Engineer: The target is coenzyme PQQ synthesis protein D (PqqD) from Synechococcales.

Target sequence: MSFQRLMTSSTKRFKQHHHAVCTELDGEVALFQSKTCDYLVLNETGSAIWKVLKAQPTLPEICKHLQDEYEVAPDECKLSVEAWLEAALEKNVIVVVDD

Starting nanobody, numbered sequentially along the chain: EVQLQASGGGLVQAGGSLRLSCAASGRISRNFIMAWFRQAPGKEREFVTAILLSSGSTSYTDSVKGRFTISRDNAKNTVYLEMNSLKPEDTAVYYCATIDPRYSIFVSYSGYYDYWGQGTQVTVSS

This is the structural model for those sequences.
């Protein structure tokens, strides 16, 4: 299944990869995937998405959480969250929840 | 590094149309976000629209919704801004910009964009 199809589905849920840990690298906060050695630097909002993933949310649920915390339009939020999830999947720090 | 070349600006009467292009070269990938910003004389640079290159998802500032359309051609590493029903208040220098999404949560904030093209002037006469 392509990343584009995964990102456009409102029913897919995402979770943290069990080998991914949040750590400090060179003075920056990052997610590190211990098996692949991939990493993803987190800013404040990236860290917020990471924490919400503990609830295994859908894309709309992530967007709702961010809109509750920040002043962001729904389409801007969706675009931003899609971009983050795609990068996180590419770096193997998150996974899609299997059904 | 990413290099951006914006083009297609010009002078047009109110109600007219223009199509801007932004060609990207260098280390760009499909998970990047491409955006258009504009700056009118004496004003702050403001967000116009953005597109996620991978999915084609878009965001628009309210004042251009229904009039402007951003699109992409990933084979050419180019995005377009089709501007219809142009108004004098759309007069500005238009800039394209892009960001690697590891820093991107709020695509409307110009300070998050790593790479900027030179501007192209759009002038809408009444």

Analyst: Every structure and binding outcome here is computed rather than measured.

Engineer: The first trial is I51→S + I105→T + F106→N. Does it undermine what the starting design does well?

Analyst: Yes, it undermines predicted binding. In the binder's CDR3, I105 and F106 originally rest against target T45, with F106 also reaching Y70 and V72, while I51 in CDR2 only grazes target L79. The variant cannot be placed reliably. Making these side chains smaller and polar probably sacrifices hydrophobic contact, though no single substitution can be blamed. The starting design remains our template, the best so far.

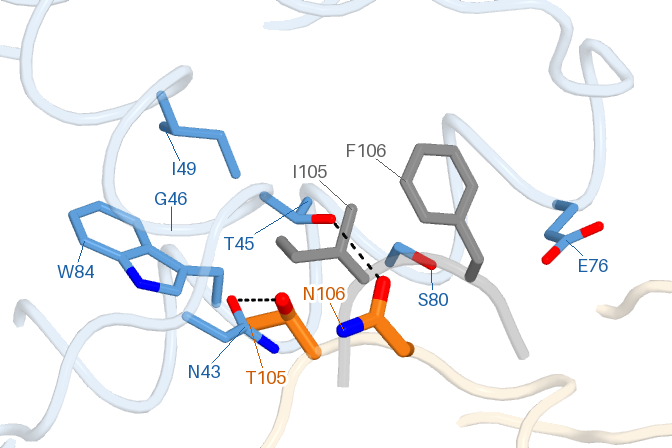
I105→T + F106→N near target T45, I49 and S80, with old side chains in gray, new ones in orange and target residues in blue. The close-ups each come from a single predicted structure, whose polar contacts are dashed; the text follows the consensus of the predictions, so the two can differ.

Engineer: Does V107→Y make this a weaker binder?

Analyst: Yes, a much weaker one in the prediction. The binder's V107, in CDR3, lies against target E76 and hydrogen-bonds to it through its backbone. With tyrosine, no dependable binding arrangement emerges. The ring may be too bulky for a position so close to the target helix.

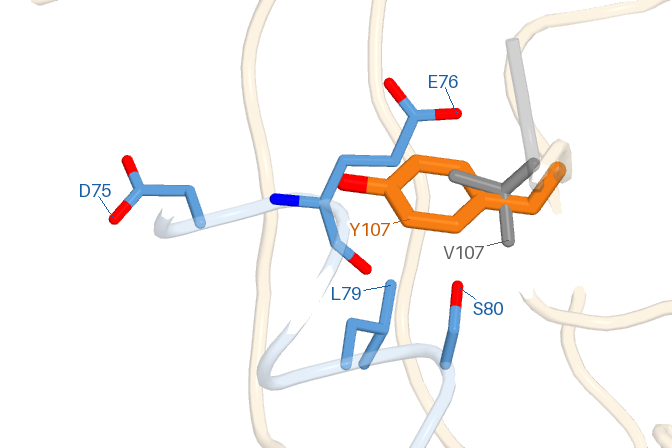
V107→Y beside target D75, E76, L79 and S80.

Engineer: What consequence does I33→V + Y103→L + S108→N have?

Analyst: Predicted binding becomes far weaker. In the template, CDR1's I33 covers target L79 and A83, the backbone of Y103 bonds to target N43, and S108 bonds to target E76 through both backbone and side chain. The variant's position is too uncertain to show which of these suffers.

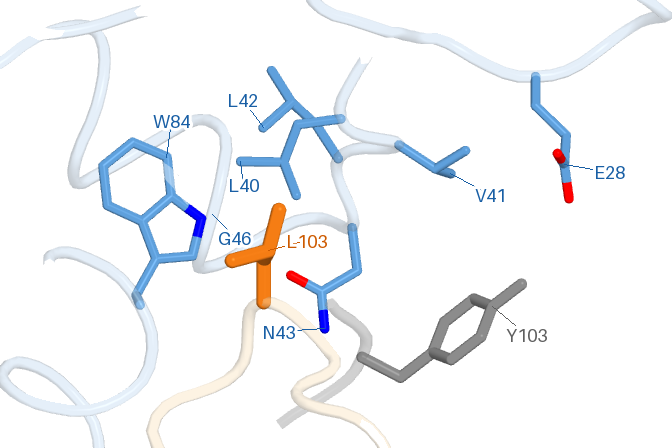
Y103→L near target V41, L42 and N43, with the variant laid onto the earlier design's pose.

Engineer: Comment on whether S59→P favours or disfavours binding.

Analyst: It strongly disfavours predicted binding on this template. The binder's S59, in CDR2, sits against target D75 and E76. Proline removes a hydroxyl and a backbone NH and restricts the chain, but without a trustworthy model of the complex, the contacts cannot explain the loss.

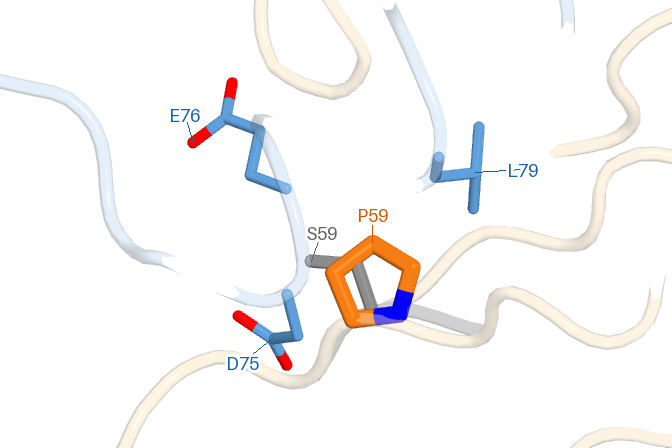
S59→P near target D75, E76 and L79, with the variant laid onto the earlier design's pose.

Engineer: Is binding preserved, improved or reduced following L52→W + S104→P?

Analyst: Greatly reduced, according to the prediction. CDR2's L52 nestles against target L79, E82 and A83, and CDR3's S104 just brushes target S80. The variant finds no convincing placement. Tryptophan could crowd the helix, or proline could reshape CDR3; this trial cannot separate them.

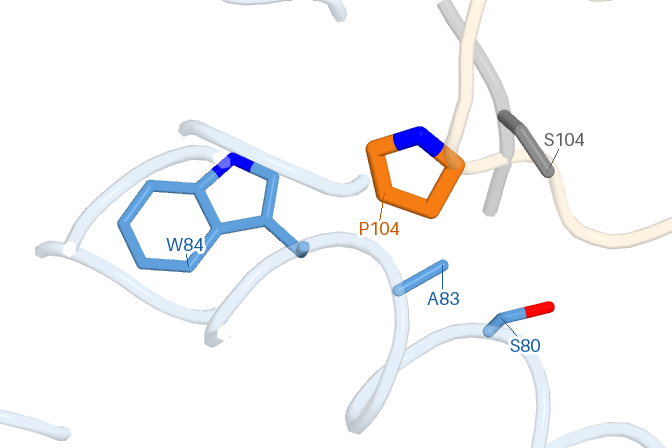
S104→P near target S80, A83 and W84.

Engineer: Should R30→L + I105→Q + V107→Y be considered a gain-of-binding variant?

Analyst: No, it is predicted to lose binding heavily. The binder's R30, in CDR1, has no lasting target contact, whereas I105 meets target T45 and V107 meets E76. The new contacts cannot be resolved. V107→Y was already damaging alone and may account for the result, so we learn little about its companions.

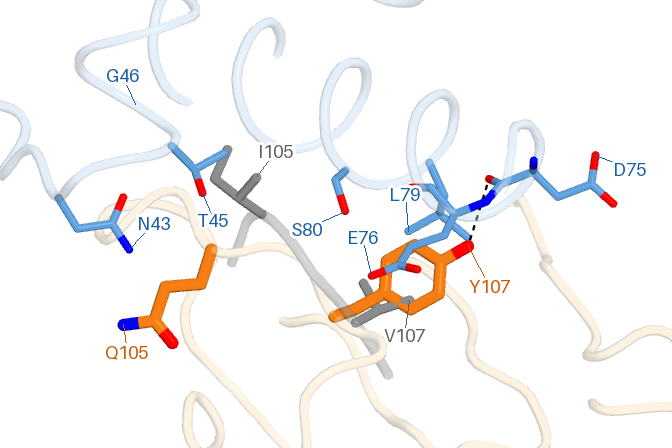
I105→Q + V107→Y near target T45, E76 and S80.

Engineer: Does I51→V + S57→M + S108→N undermine the template?

Analyst: Yes, severely, as modelled. Binder I51 is marginal to the interface, but S57 in CDR2 hydrogen-bonds to target E82, and S108 to E76. Methionine cannot replace a hydroxyl's bond to a carboxylate, and asparagine has a different reach. Either could matter, but the complex is too uncertain to tell.

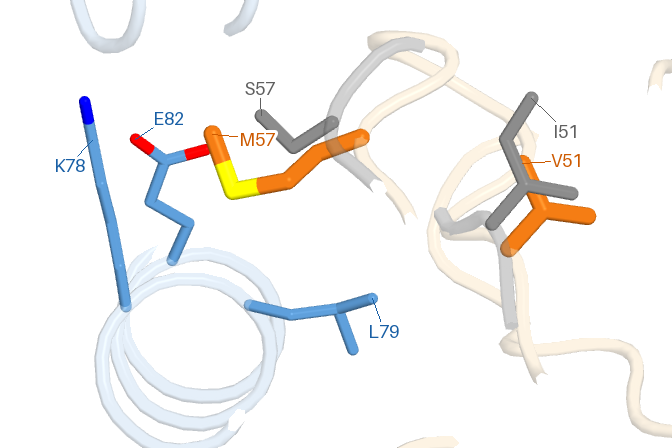
S57→M + I51→V near target K78, L79 and E82.

Engineer: Would S54→N leave us with a weaker binder?

Analyst: Yes, the computed binding is far weaker. The binder's S54, in CDR2, hydrogen-bonds to target E86, and the asparagine variant has no well-defined fit. An amide can donate hydrogen bonds too, so I infer that serine's small size or geometry matters here, beyond polarity alone.

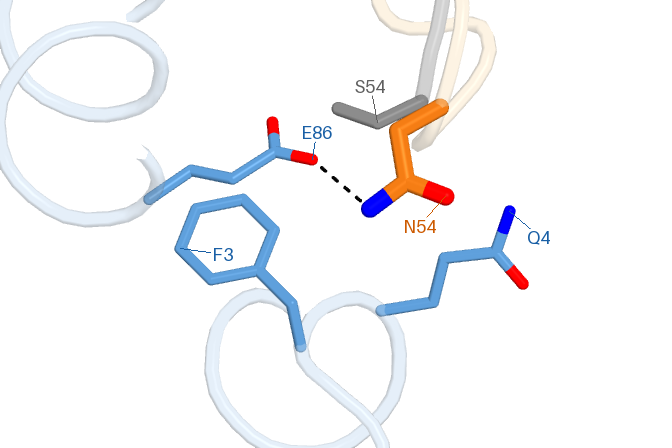
S54→N near target F3, Q4 and E86.

Engineer: What does R102→L + Y103→R + Y109→R do to binding?

Analyst: Predicted binding becomes stronger. All these positions are in CDR3. Where R102 leaned only on target L40, leucine also reaches W84, A87, A88 and K91, and its backbone bonds to W84. That largely nonpolar patch plausibly suits leucine better than a charged side chain.

R103 keeps a backbone bond to target N43, and R109 skims target E71, where tyrosine had no steady contact. Binder S104 and I105 gain bonds to target N43 and T45 respectively, while L52 loses target L79. The credit belongs to the set, which becomes the template.

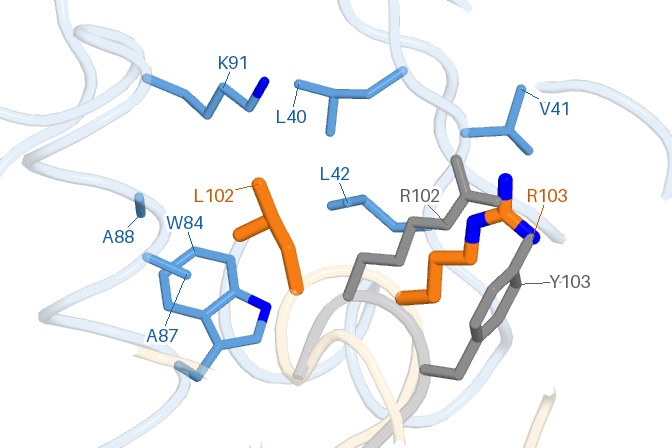
R102→L + Y103→R near target L40, W84, A87 and A88.

Engineer: Does R103→Q favour or disfavour binding?

Analyst: It favours binding in the prediction. The binder's arginine held target N43 only backbone to backbone. Glutamine lies against N43 and bonds its side chain to the backbone of target V41 and N43, while its own backbone bonds to N43 and T45. A neutral amide seems well suited to this exposed end of a strand. The gain comes despite binder S104 losing its bond to N43 and I105 losing its T45 bond and W84 contact. Q103 joins the template.

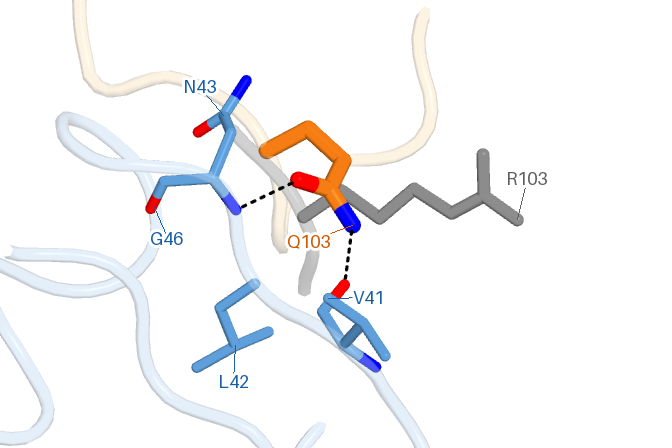
R103→Q beside target V41, L42, N43 and G46.

Engineer: Following S59→P + S108→F, is binding preserved, improved or reduced?

Analyst: Improved, by the prediction. Binder position 59 trades a hydrogen bond to target D75 for contact with L79. F108 gives up serine's side-chain bond to target E76 but keeps the backbone bond, and lays its ring against D75 and E76. Binder I105 also regains its bond to target T45 and contacts V72. Both substitutions are carried forward. S59→P was harmful alone in the starting design, so its effect apparently depends on the surrounding sequence.

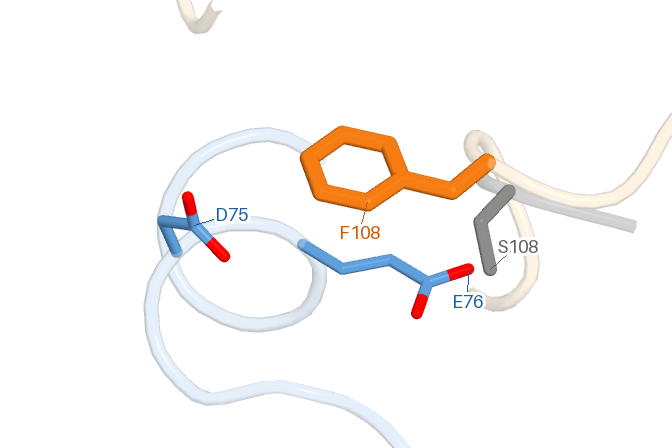
S108→F beside target D75 and E76.

Engineer: Does P101→I count as a gain-of-binding variant?

Analyst: No, it is expected to lose binding. CDR3's P101 rests on target A83, and isoleucine extends that contact to W84. In CDR2, L52 gains target L79 and S54 gains contacts with A83 and E86. However, CDR1 lets go: N31 loses target E86 and E90, and I33 loses L79. Proline may hold a loop shape that lets CDR1 sit properly, so it stays.

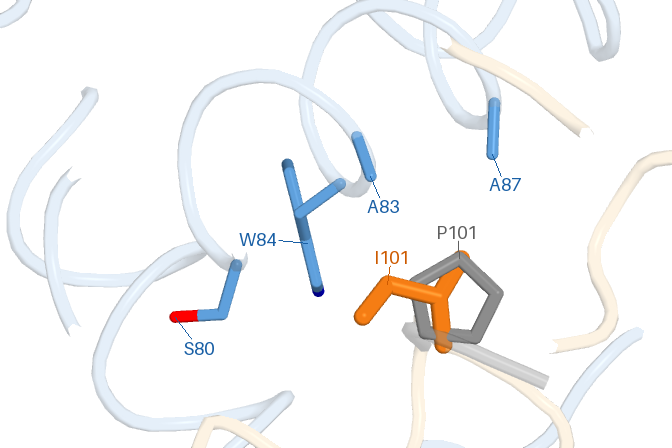
P101→I near target S80, A83, W84 and A87.

Engineer: Does P59→S + Q103→R undermine what the template does well?

Analyst: No, it keeps pace in predicted binding. Serine only brushes target D75 and L79, where proline sat against L79. Arginine keeps the backbone bond to target N43 but lacks glutamine's bond to V41. The contacts don't explain why this costs so little after glutamine's earlier gain, though the substitutions might offset each other. The template keeps P59 and Q103, but neither looks indispensable.

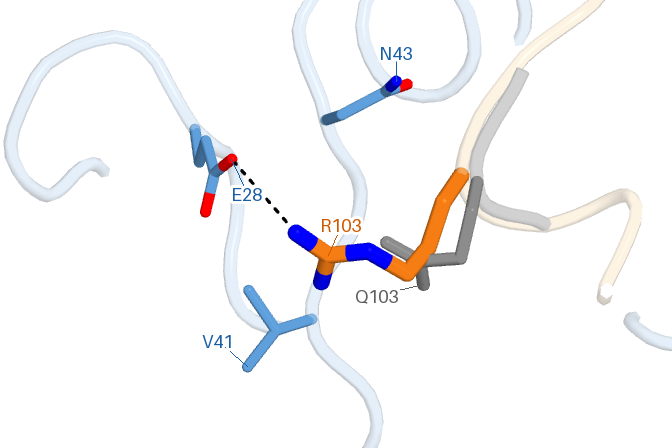
Q103→R near target E28, V41 and N43.

Engineer: Is the binder weaker with P59→K + I105→L + F108→Y?

Analyst: Yes, it is modelled as weaker. K59 contacts target D75 instead of L79. The template's I105 fits among target T45, I49, L66, Y70 and V72; leucine loses I49, picks up C77, and shifts its backbone bond from T45 to S80. Y108 keeps phenylalanine's contacts and adds a bond to target D75, and binder Q103 adds one to N43. Those extra bonds are not enough. Isoleucine's shape may suit the pocket better, but its effect is not isolated.

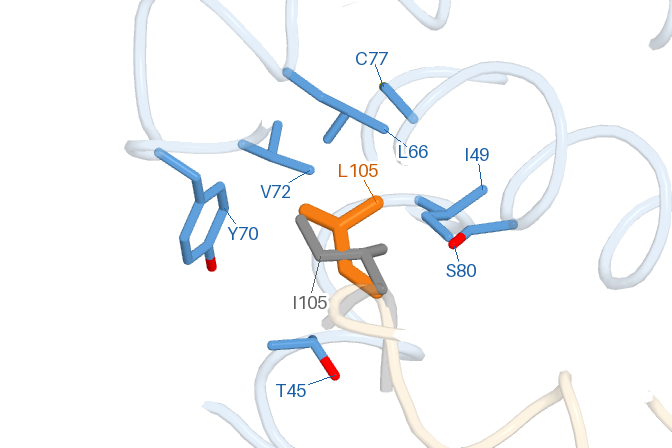
I105→L among target T45, I49, L66, Y70, V72 and C77.

Engineer: What consequence does L52→F + S104→P + F108→R have?

Analyst: Binding is predicted to become much weaker. F52 meets target L79 and A83 rather than E82 and A83. P104 engages target N43, T45, G46 and W84, where serine made only glancing contacts. R108 leaves target D75 and E76 for salt bridges with E44 and E69 and a bond to Y70.

Binder L102 and Q103 gain contacts too, but I33 loses target L79 and A83, and I105 loses its bond to T45. The new interactions seem to come at the expense of the grip on the helix, though I cannot single out a substitution.

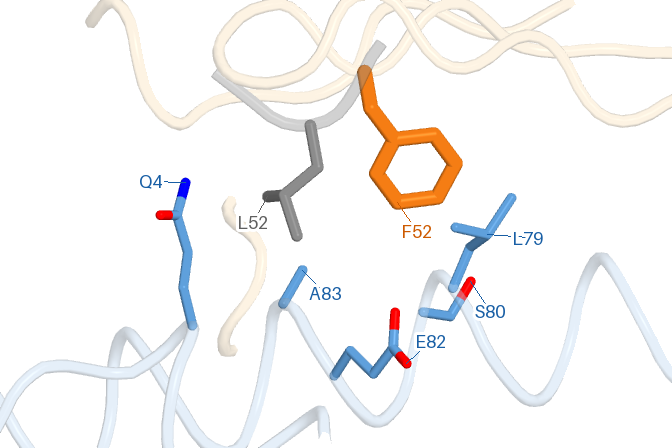
L52→F near target L79, E82 and A83.

Engineer: Comment on whether F108→S favours or disfavours binding.

Analyst: It strongly disfavours predicted binding. Serine restores the side-chain bond to target E76 but loses the ring's contact with D75 and E76. Binder P59 gains target E76 and Q103 a bond to N43, yet I33 loses L79, and I105 loses V72 and its T45 bond.

This isolates position 108 and suggests that phenylalanine drove the earlier gain from S59→P + S108→F. Even beside acidic residues, a ring that covers the surface and perhaps steadies CDR3 can be worth more than an exposed hydrogen bond.

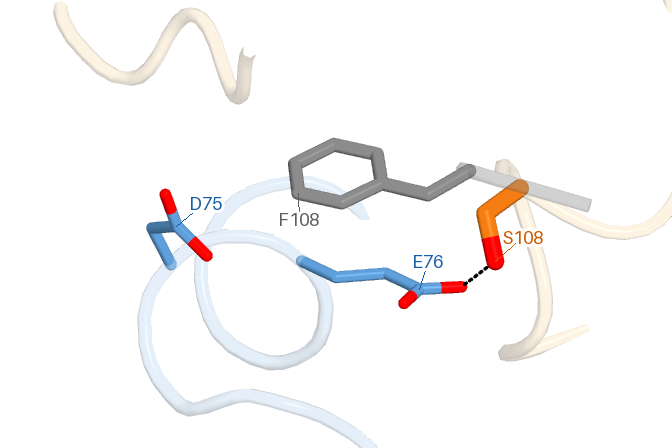
F108→S beside target D75 and E76.

Engineer: Is binding preserved, improved or reduced following I33→V + I105→Y + F106→W?

Analyst: Reduced, in the prediction. The shorter V33 loses target L79 and hardly reaches A83. Y105 keeps target T45, I49 and L66 but loses Y70 and V72, and its backbone bond moves to S80. W106 spreads beyond T45 and Y70 to V72, E76, C77 and S80. Binder V107 also gains a bond to target S80, and R109 a salt bridge with E76. The larger rings may reseat CDR3 while CDR1 loses its hold, but their separate effects are unknown.

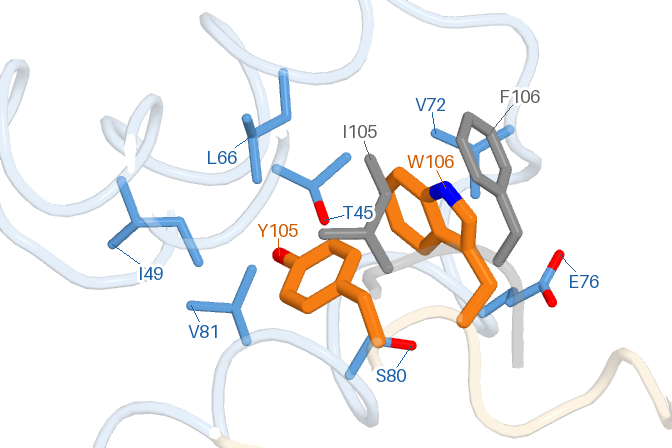
I105→Y + F106→W near target T45, I49, L66, V72 and E76.

Engineer: Which design is best overall?

Analyst: The template carrying S59→P + R102→L + Y103→Q + S108→F + Y109→R. Its predicted binding is far better than the starting design's, with moderate confidence in the interface.

Final sequence: EVQLQASGGGLVQAGGSLRLSCAASGRISRNFIMAWFRQAPGKEREFVTAILLSSGSTPYTDSVKGRFTISRDNAKNTVYLEMNSLKPEDTAVYYCATIDPLQSIFVFRSGYYDYWGQGTQVTVSS

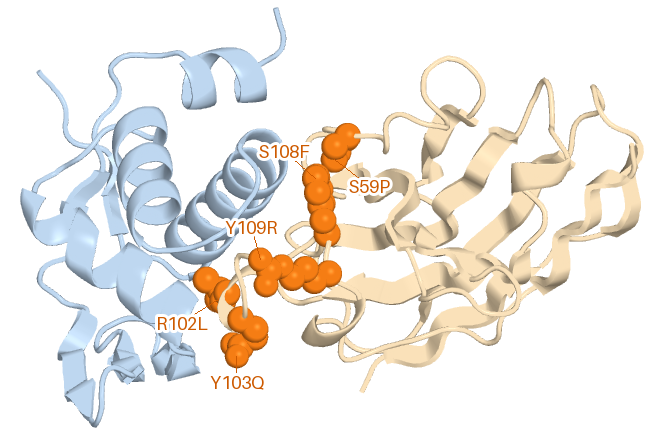
The whole final complex, with the target in pale blue, the binder in pale orange and side chains that differ from the start as orange spheres.

Engineer: What does this target want from a binder?

Analyst: The predictions favour a CDR3 with well-fitted hydrophobic side chains. The clearest case is binder F108 against target D75 and E76. The best design also puts L102 against target L42, W84 and A87, I105 among T45, I49, L66, Y70 and V72, and F106 on T45 and Y70, although these were only changed in combination. Position 103 bonds through its backbone to target N43, with glutamine favoured and arginine tolerated. P101 and a compact V107 are worth keeping.

Along the target helix, the predictions favour binder I33 over L79 and A83, L52 over E82 and A83, and small hydrogen-bonding side chains facing the acids: S57 to E82, S54 to E86 and N31 to E90.

They argue against tyrosine at binder position 107, asparagine at 54, isoleucine at 101 and serine at 108. Be wary, too, of extra hydrogen bonds or salt bridges that come with CDR1 slipping off the helix or position 105 shifting in its pocket.